Antibody variants against a cupin type-2 domain-containing protein

The target is a cupin type-2 domain-containing protein from Parahaliea mediterranea.

Target sequence: MCSLDEIKERLTGEPVEYLEFMRLPSLSCGLYRLGKGSNDMQSPHDDDEVYYVLEGHAMMEIGGERKSVGPGSIVFVGATESHSFFEIDEDMLLLVFFAAASPLVQDSKSRATRYDRFRREAPN

Starting antibody Fv, with each chain numbered sequentially: VH: QVQLQQSGAELAKPGASVNLSCKASGYTSTDYRIHWVKQRPGQGLEWIGYIYLDHGVASYNQQFKDKATLTADKSSSTAYMQLSRLTYEDSSVYYCARLLGNQPGRPISEIVWGTGTTVTVSS VL: DVLMTQIPLSLPVSLGDQASISCRSSQNLNASQGFNFFEWYLQKPGQSPKLLIYKISNRYSGVPDRFSGSGSGTDFTLKISRVEAEDLGVYYCFQSLYDPLTFGSGTKLEIK

Folding the sequences together gives this model.
Amino acid sequence: MCSLDEIKERLTGEPVEYLEFMRLPSLSCGLYRLGKGSNDMQSPHDDDEVYYVLEGHAMMEIGGERKSVGPGSIVFVGATESHSFFEIDEDMLLLVFFAAASPLVQDSKSRATRYDRFRREAPN
Amino acid sequence: QVQLQQSGAELAKPGASVNLSCKASGYTSTDYRIHWVKQRPGQGLEWIGYIYLDHGVASYNQQFKDKATLTADKSSSTAYMQLSRLTYEDSSVYYCARLLGNQPGRPISEIVWGTGTTVTVSS
Amino acid sequence: DVLMTQIPLSLPVSLGDQASISCRSSQNLNASQGFNFFEWYLQKPGQSPKLLIYKISNRYSGVPDRFSGSGSGTDFTLKISRVEAEDLGVYYCFQSLYDPLTFGSGTKLEIK
């Protein structure tokens, strides 16, 4: 168990920073710092993702849809879906959860079955 | 191999508009961003913006938002840039490109530049 | 906007020389390990730019090991240990940490 304040103290103060504080076979967690005016040019990834905005304001794009986000916003991004924060007008701090690809899923058939389950259950 | 095929040279008068195209082929990545870059003769490179080919959302350098309009056609894998209200300052080579992303822990995307489209604005 | 200033603007060399190109940013370009926010490109006459270095010091696929990058903060350097004819052209640094994305002013590597 760790507190948010303890994890924040591990940040080095870089304008853009990702601090992973937990890694398990199927889940990882981190803090994501996006400074005002920074560029969040993300490539799509194989993990499902949840963002919880702790501080700051920005716009967020997910699969062509745009929403403003601020403290308390919770955003789900399905695997392989394009997404980014943009128009970051205040320093952002986000709690990030990744559902990482399981080490037990080693072939395309197994991955397809896992992916279909997550796709069906994902909001948005 | 991803390739970016750009449309041919444009000759236009001041005040007109031109449309440039950038067709992606061999596309195998889930990274759908196409960037646009301007280079005036004998000068450096200026980033205009990018557009996602899959859904057409664009991001612009503020300096170009009133000059350039980015659109995309997913079915043809083609990005378009319209340059409006042309002036002599718009005479340049315009590149489209796939650039690397900036996030850690992701496979390196293939970086690809088109060969450029020359736009000449003359009366 | 982040201003990327390259020094020198022109670098005349003899083949086989070492070459060093500096790029200074107007803002601190630090990010945690693994982020890609700084690149070097080479543009040969009549060609599109080609990527040489990403993440400050990582050579892109196919780039000879005579190219090396280093730096942090606001100061970055590209070095070429022994210049070959194929290395001639204009070098650009590039930052992608802050919007808008910006290229450096350029350094022309040319024969004395």
């Amino acid at each position: 168990m760790c507190s948010l304040d303890e994890i924040k103290e591990r940040l080095t103060g870089e304008p853009v920073e990702y601090l992973e504080f937990m890694r398990l076979p199927s889940l990882s967690c981190g803090l994501y710092r996006l400074g005002k005016g920074s560029n969040d040019m993300q490539s799509p990834h194989d993990d499902d993702e949840v963002y919880y905005v702790l501080e700051g304001h920005a716009m967020m794009e997910i699969g062509g849809e745009r929403k403003s986000v601020g403290p308390g916003s919770i955003v789900f991004v399905g695997a392989t879906e394009s997404h980014s924060f943009f128009e970051i007008d205040e320093d952002m701090l986000l709690l990030v959860f990744f559902a990482a690809a399981s080490p037990l899923v080693q072939d395309s058939k197994s991955r397809a079955t896992r992916y279909d389950r997550f796709r069906r259950e994902a909001p948005n | 191999q991803v390739q970016l095929q750009q449309s041919g040279a444009e000759l236009a008068k001041p005040g007109a508009s031109v449309n440039l195209s950038c067709k992606a082929s061999g596309y195998t990545s889930t990274d759908y961003r196409i960037h646009w870059v301007k280079q005036r003769p004998g000068q450096g490179l200026e980033w205009i913006g990018y557009i996602y080919l899959d859904h057409g959302v664009a991001s612009y350098n503020q300096q170009f938002k009133d000059k350039a309009t980015l659109t995309a056609d997913k079915s043809s894998s083609t990005a378009y840039m319209q340059l409006s209200r042309l002036t002599y300052e718009d005479s340049s080579v315009y590149y489209c490109a796939r650039l690397l992303g900036n996030q850690p822990g992701r496979p390196i995307s293939e970086i690809v530049w088109g060969t450029g489209t020359t736009v000449t604005v003359s009366s | 906007d982040v201003l990327m200033t390259q020094i020198p603007l022109s670098l005349p060399v003899s083949l086989g020389d070492q070459a060093s190109i500096s790029c200074r940013s107007s803002q601190n370009l630090n990010a945690s390990q693994g982020f890609n926010f700084f690149e070097w490109y080479l543009q040969k006459p009549g060609q599109s730019p080609k990527l040489l270095i990403y993440k400050i010091s990582n050579r892109y696929s196919g780039v000879p090991d005579r190219f090396s990058g280093s730096g942090s903060g606001t100061d970055f350097t590209l070095k070429i240990s022994r210049v070959e004819a194929e290395d001639l052209g204009v070098y650009y640094c590039f930052q992608s940490l802050y919007d808008p994305l910006t290229f450096g002013s350029g350094t022309k590597l040319e024969i004395k």

All structures and binding outcomes here come from computational prediction, not from measurement.

1. What does VH G101S/R106K do to the starting design? Prediction: Predicted affinity is essentially unchanged. VH S101 only grazes the target, as the glycine does, while VH K106 lies against target S43 in place of the arginine's contact with target H45. Both CDR-H3 positions appear to tolerate modest changes. The starting design remains the baseline.

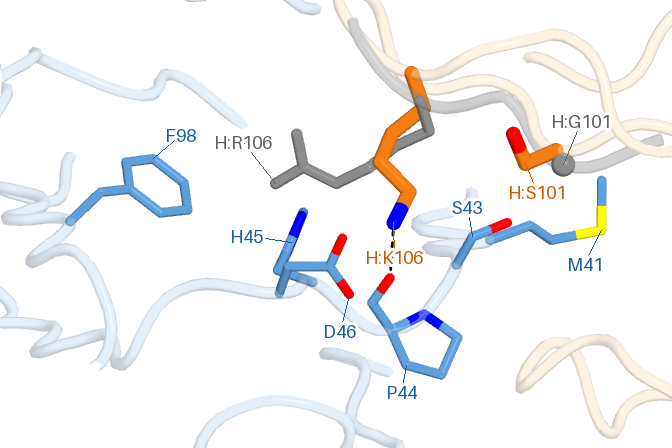
VH G101S/R106K near target M41, S43 and H45, with old side chains in gray, new ones in orange and target residues in blue. In every panel, a dashed line is a polar contact in that particular model; the description keeps to bonds found in a majority of the models.

2. How does VH T30L with VL Y98S fare? Prediction: This variant is predicted to bind more weakly. VH L30 fits more closely against target P44, but VL S98 only skims target G37 and S38, where the tyrosine rests. The hydrogen bond from the VL S96 backbone to target N39 also goes, although others form elsewhere. Losing the ring's broad surface may outweigh these gains, and neither mutation is kept.

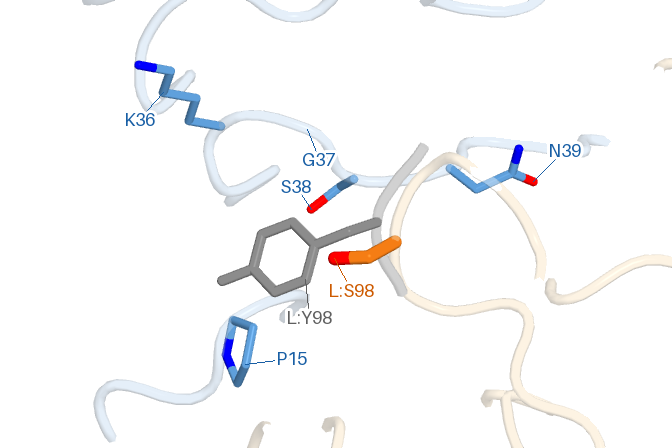
VL Y98S beside target G37, S38 and N39.

3. What is the effect of VL Y98A/D99L? Prediction: Predicted affinity decreases. VL L99 preserves the aspartate's backbone hydrogen bond to target G37 and its contact with N39, whereas VL A98 is too short to cover target G37 and S38. As in variant 2, the missing tyrosine is a plausible cause, though neither variant isolates it. The baseline stays.

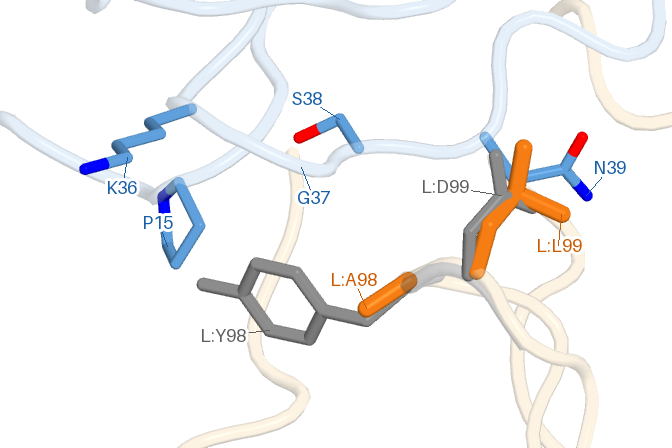
VL Y98A/D99L along the target loop from K36 to N39.

4. What happens with VH H55T/I108P? Prediction: The pair is predicted to bind worse and is dropped. VH H55 forms hydrogen bonds with target E61, S82 and the G64 backbone, while threonine retains only a contact with target G63. The shorter side chain probably cannot span these polar partners. VH position 108 has no lasting target contact either way, though proline could alter its loop.

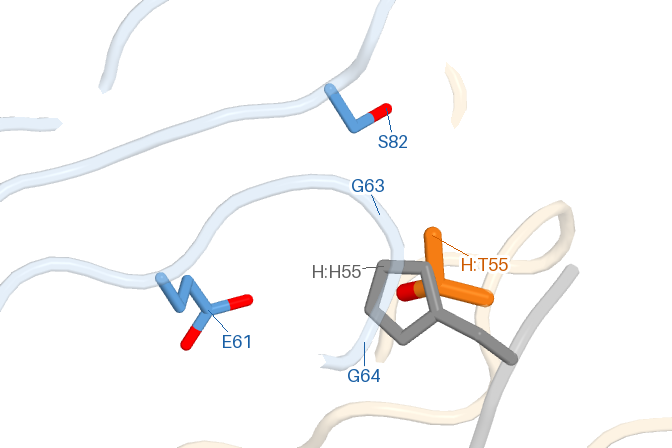
VH H55T among target E61, G63, G64 and S82.

5. How does VL F35L/Y98D compare with the baseline? Prediction: Predicted affinity decreases sharply. VL L35 still meets target V16, E17 and Y18 but lacks the phenylalanine's contact with target Y32, and VL D98 leaves target G37 and S38. The antibody shifts position, and despite some new contacts, VH N102 and Q103 lose hydrogen bonds to target N39 and D40, respectively. The two aromatic rings may help hold the binding orientation, and both stay in the baseline.

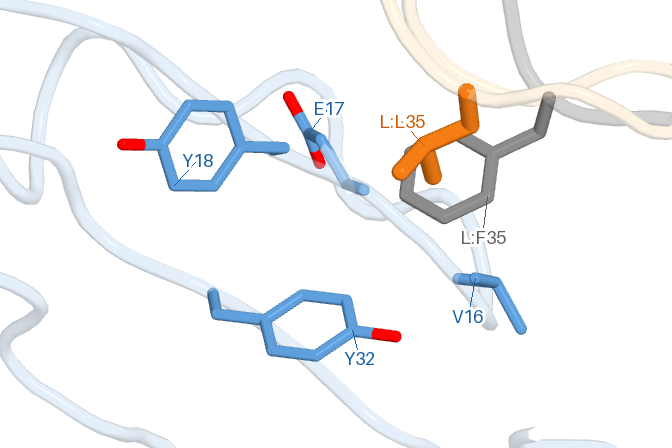
VL F35L with target V16, E17, Y18 and Y32.

6. What follows from VH Y52W with VL D99T? Prediction: The antibody is predicted to bind more tightly. VH W52 sits against target S82, as the tyrosine does. VL T99 keeps the backbone pairing with target G37 and adds a hydrogen bond to that residue's backbone. Threonine's hydroxyl, tryptophan's broader ring or both may be responsible. This variant becomes the baseline.

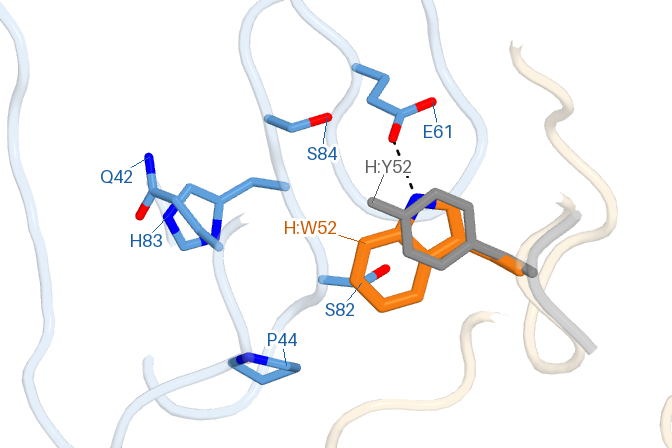
VH Y52W near target P44, E61 and S82.

7. What does VH G105I with VL S32Y change? Prediction: Binding is predicted to be weaker. VH I105 gains a contact with target F98. VL Y32 maintains the backbone pairing with target V16 but loses the serine's hydrogen bond to the target Y18 backbone. A small hydroxyl side chain may fit this strand better than a bulky one. Neither mutation is carried forward.

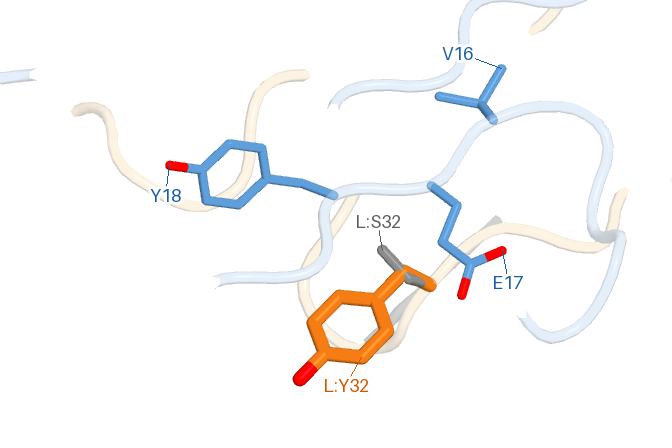
VL S32Y beside target V16, E17 and Y18.

8. How does VH G105V with VL S32R perform? Prediction: It is predicted to bind worse. VH V105 finds no stable partner. VL R32 gives up the serine's contacts along target V16 to Y18 and merely brushes target T12 and E14, while VL A31 comes away from target V16. The long, charged side chain seems to unseat this part of CDR-L1. The baseline is unchanged.

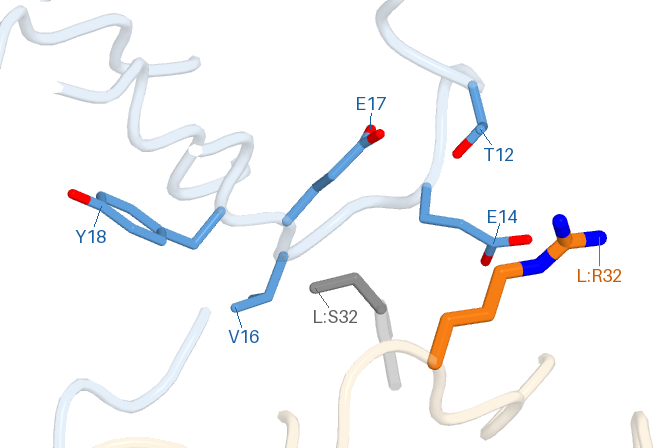
VL S32R with target T12, E14 and V16 to Y18.

9. What comes of VH D54L/S109D? Prediction: Predicted affinity increases. VH L54 forfeits the aspartate's hydrogen bond to target S82, while VH D109 forms one to target S43 from a previously unengaged position. The new bond may be worth more than the old, but the two contributions cannot be separated. Both mutations join the baseline.

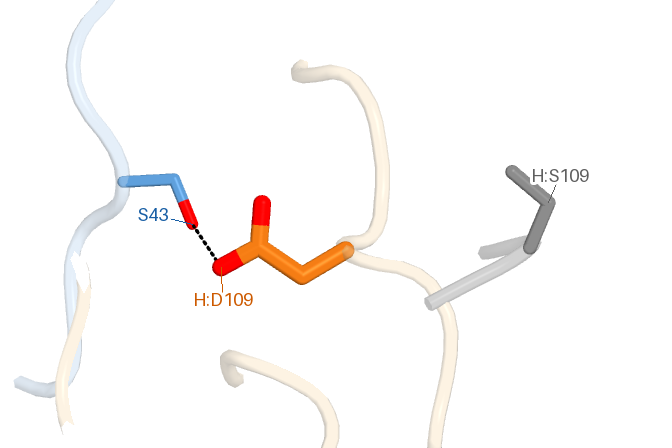
VH S109D and target S43, with the earlier binder superimposed on the new pose.

10. Where does VH D31K/H55N lead? Prediction: This variant is predicted to bind much more weakly and is set aside. VH K31 trades faint contacts with target P44 and S82 for hydrogen bonds to target T80. VH N55 stays against target G63 and G64 and bonds to E61, while VL Y98 loses touch with target S38. These contacts do not explain so large a drop.

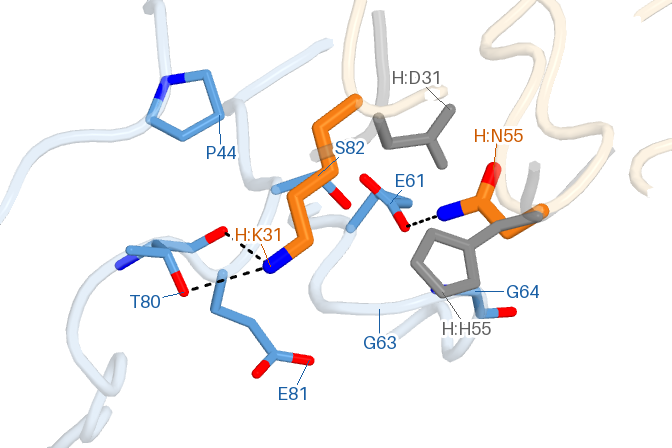
VH D31K/H55N with target E61, G63, G64 and T80.

11. What is the result of VH A58T with VL L97S? Prediction: There is a large decrease in predicted affinity. VL S97 keeps the backbone pairing with target N39 but lacks the leucine's hydrophobic contact with target V16. VH T58 loses the alanine's backbone hydrogen bond to target R66, and VH R106 parts from target H45. Any of these losses could contribute, and the baseline stands.

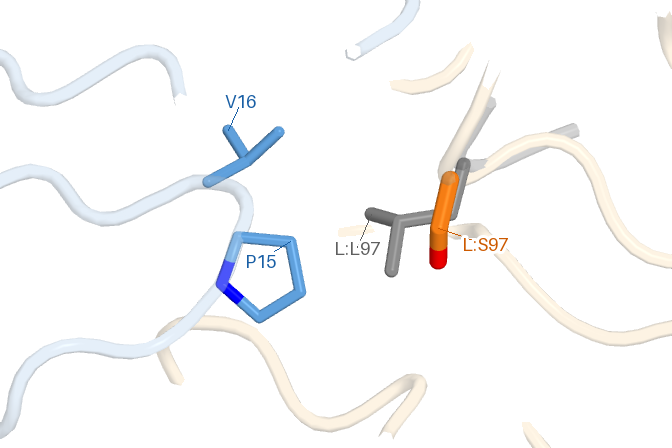
VL L97S next to target P15 and V16.

12. How does the design respond to VH D31K/V57F? Prediction: It is predicted to bind better. VH F57 keeps the valine's contacts with target G64 and R66 and extends to E61 and F86. VH K31 lies against target P44 and bonds to T80. Nearby, VH Y50 and H55 gain contacts, while VH W52 and N102 lose hydrogen bonds. Variant 10 puts VH D31K on the same baseline, so the contrast suggests that VH V57F helps, VH H55N hurts, or both. The pair is carried forward.

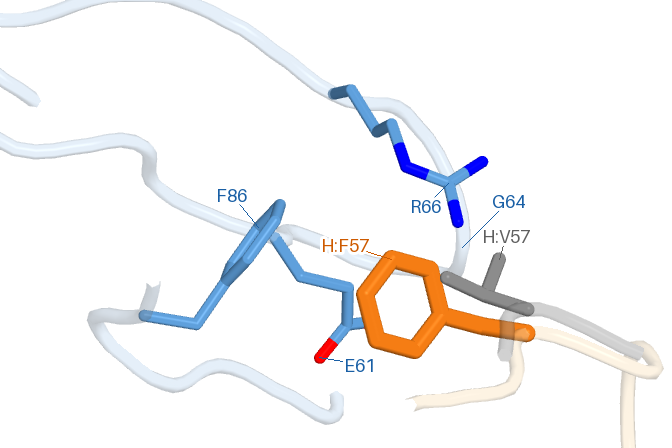
VH V57F among target E61, G64, R66 and F86.

13. What about VH R106T with VL L97I? Prediction: Predicted affinity holds about level. VL I97 reproduces the leucine's contacts with target P15, V16 and N39, consistent with either aliphatic side chain suiting this spot. VH T106 loses the arginine's hydrogen bond to target S43, again suggesting a tolerant position. The baseline does not change.

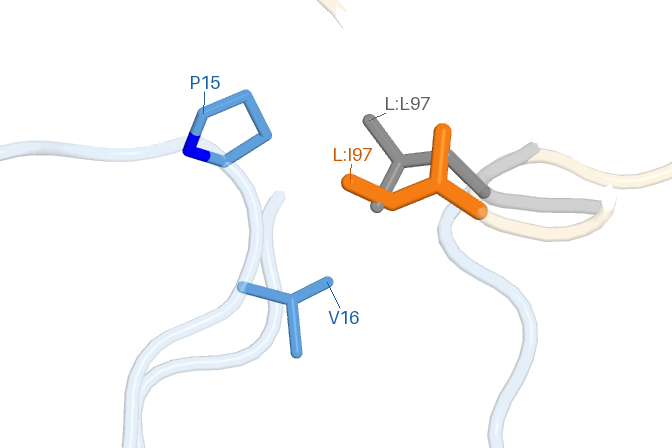
VL L97I beside target P15 and V16.

14. How does VL S32G/Y98K turn out? Prediction: Weaker binding is predicted, and the pair is not kept. VL G32 retains the backbone pairing with target V16 but loses the contact with E17 and the bond to Y18. VL K98 only skirts the target loop that the tyrosine covers. At target M41, VH N102 gains a hydrogen bond and VH Y50 loses contact. Either mutation could account for the decline, since each echoes earlier losses at its position.

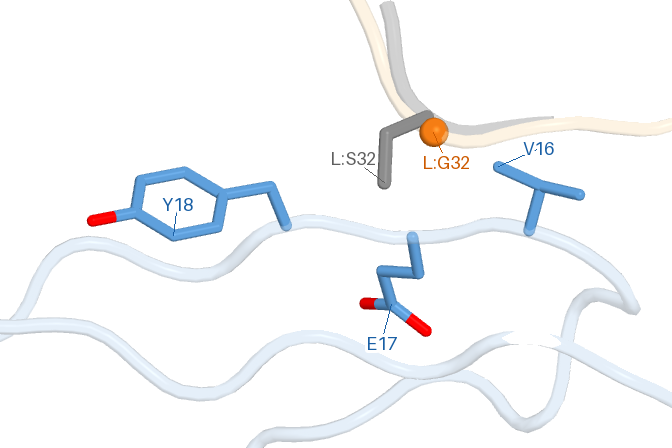
VL S32G alongside target V16, E17 and Y18.

The best design overall is variant 12, which carries VH D31K/Y52W/D54L/V57F/S109D and VL D99T and is predicted to bind far better than the starting design.

Its sequence: VH: QVQLQQSGAELAKPGASVNLSCKASGYTSTKYRIHWVKQRPGQGLEWIGYIWLLHGFASYNQQFKDKATLTADKSSSTAYMQLSRLTYEDSSVYYCARLLGNQPGRPIDEIVWGTGTTVTVSS VL: DVLMTQIPLSLPVSLGDQASISCRSSQNLNASQGFNFFEWYLQKPGQSPKLLIYKISNRYSGVPDRFSGSGSGTDFTLKISRVEAEDLGVYYCFQSLYTPLTFGSGTKLEIK

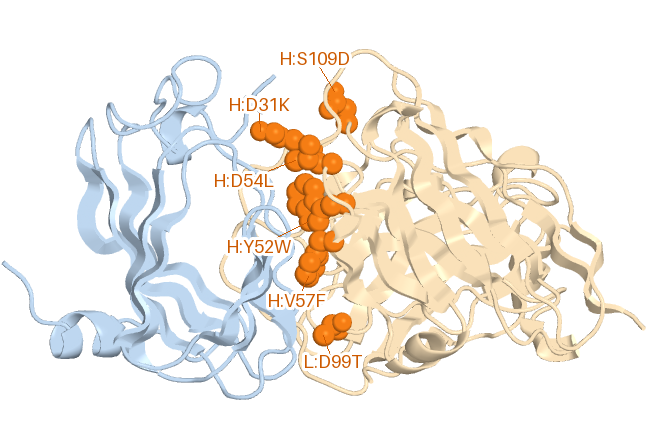
The whole final complex, with the target in pale blue, the antibody in pale orange and side chains that differ from the start as orange spheres.

What does this target want from a binder? Along target V16 to Y18, the predictions favor a small hydrogen-bonding serine at VL 32, an aromatic ring at VL 35 that also reaches target Y32, and leucine or isoleucine at VL 97. At the target loop from G37 to N39, they favor tyrosine at VL 98 and threonine at VL 99, supported by backbone hydrogen bonds from CDR-L3.

Around target E61, G64, S82 and F86, the predictions favor histidine at VH 55 flanked by large aromatics at VH 52 and 57, with the VH A58 backbone bonding to target R66. VH R33, Y50, N102 and Q103 engage target N39 to Q42, although no variant tests them. VH K31, L54 and D109 accompany predicted gains, and VH 106 appears permissive.

The predictions argue against removing the rings at VL 35 and 98, placing bulky residues or glycine at VL 32, shortening VH H55, or introducing small polar residues at VL 97 and VH 58. Because every variant pairs two mutations, each preference for a single position remains an inference.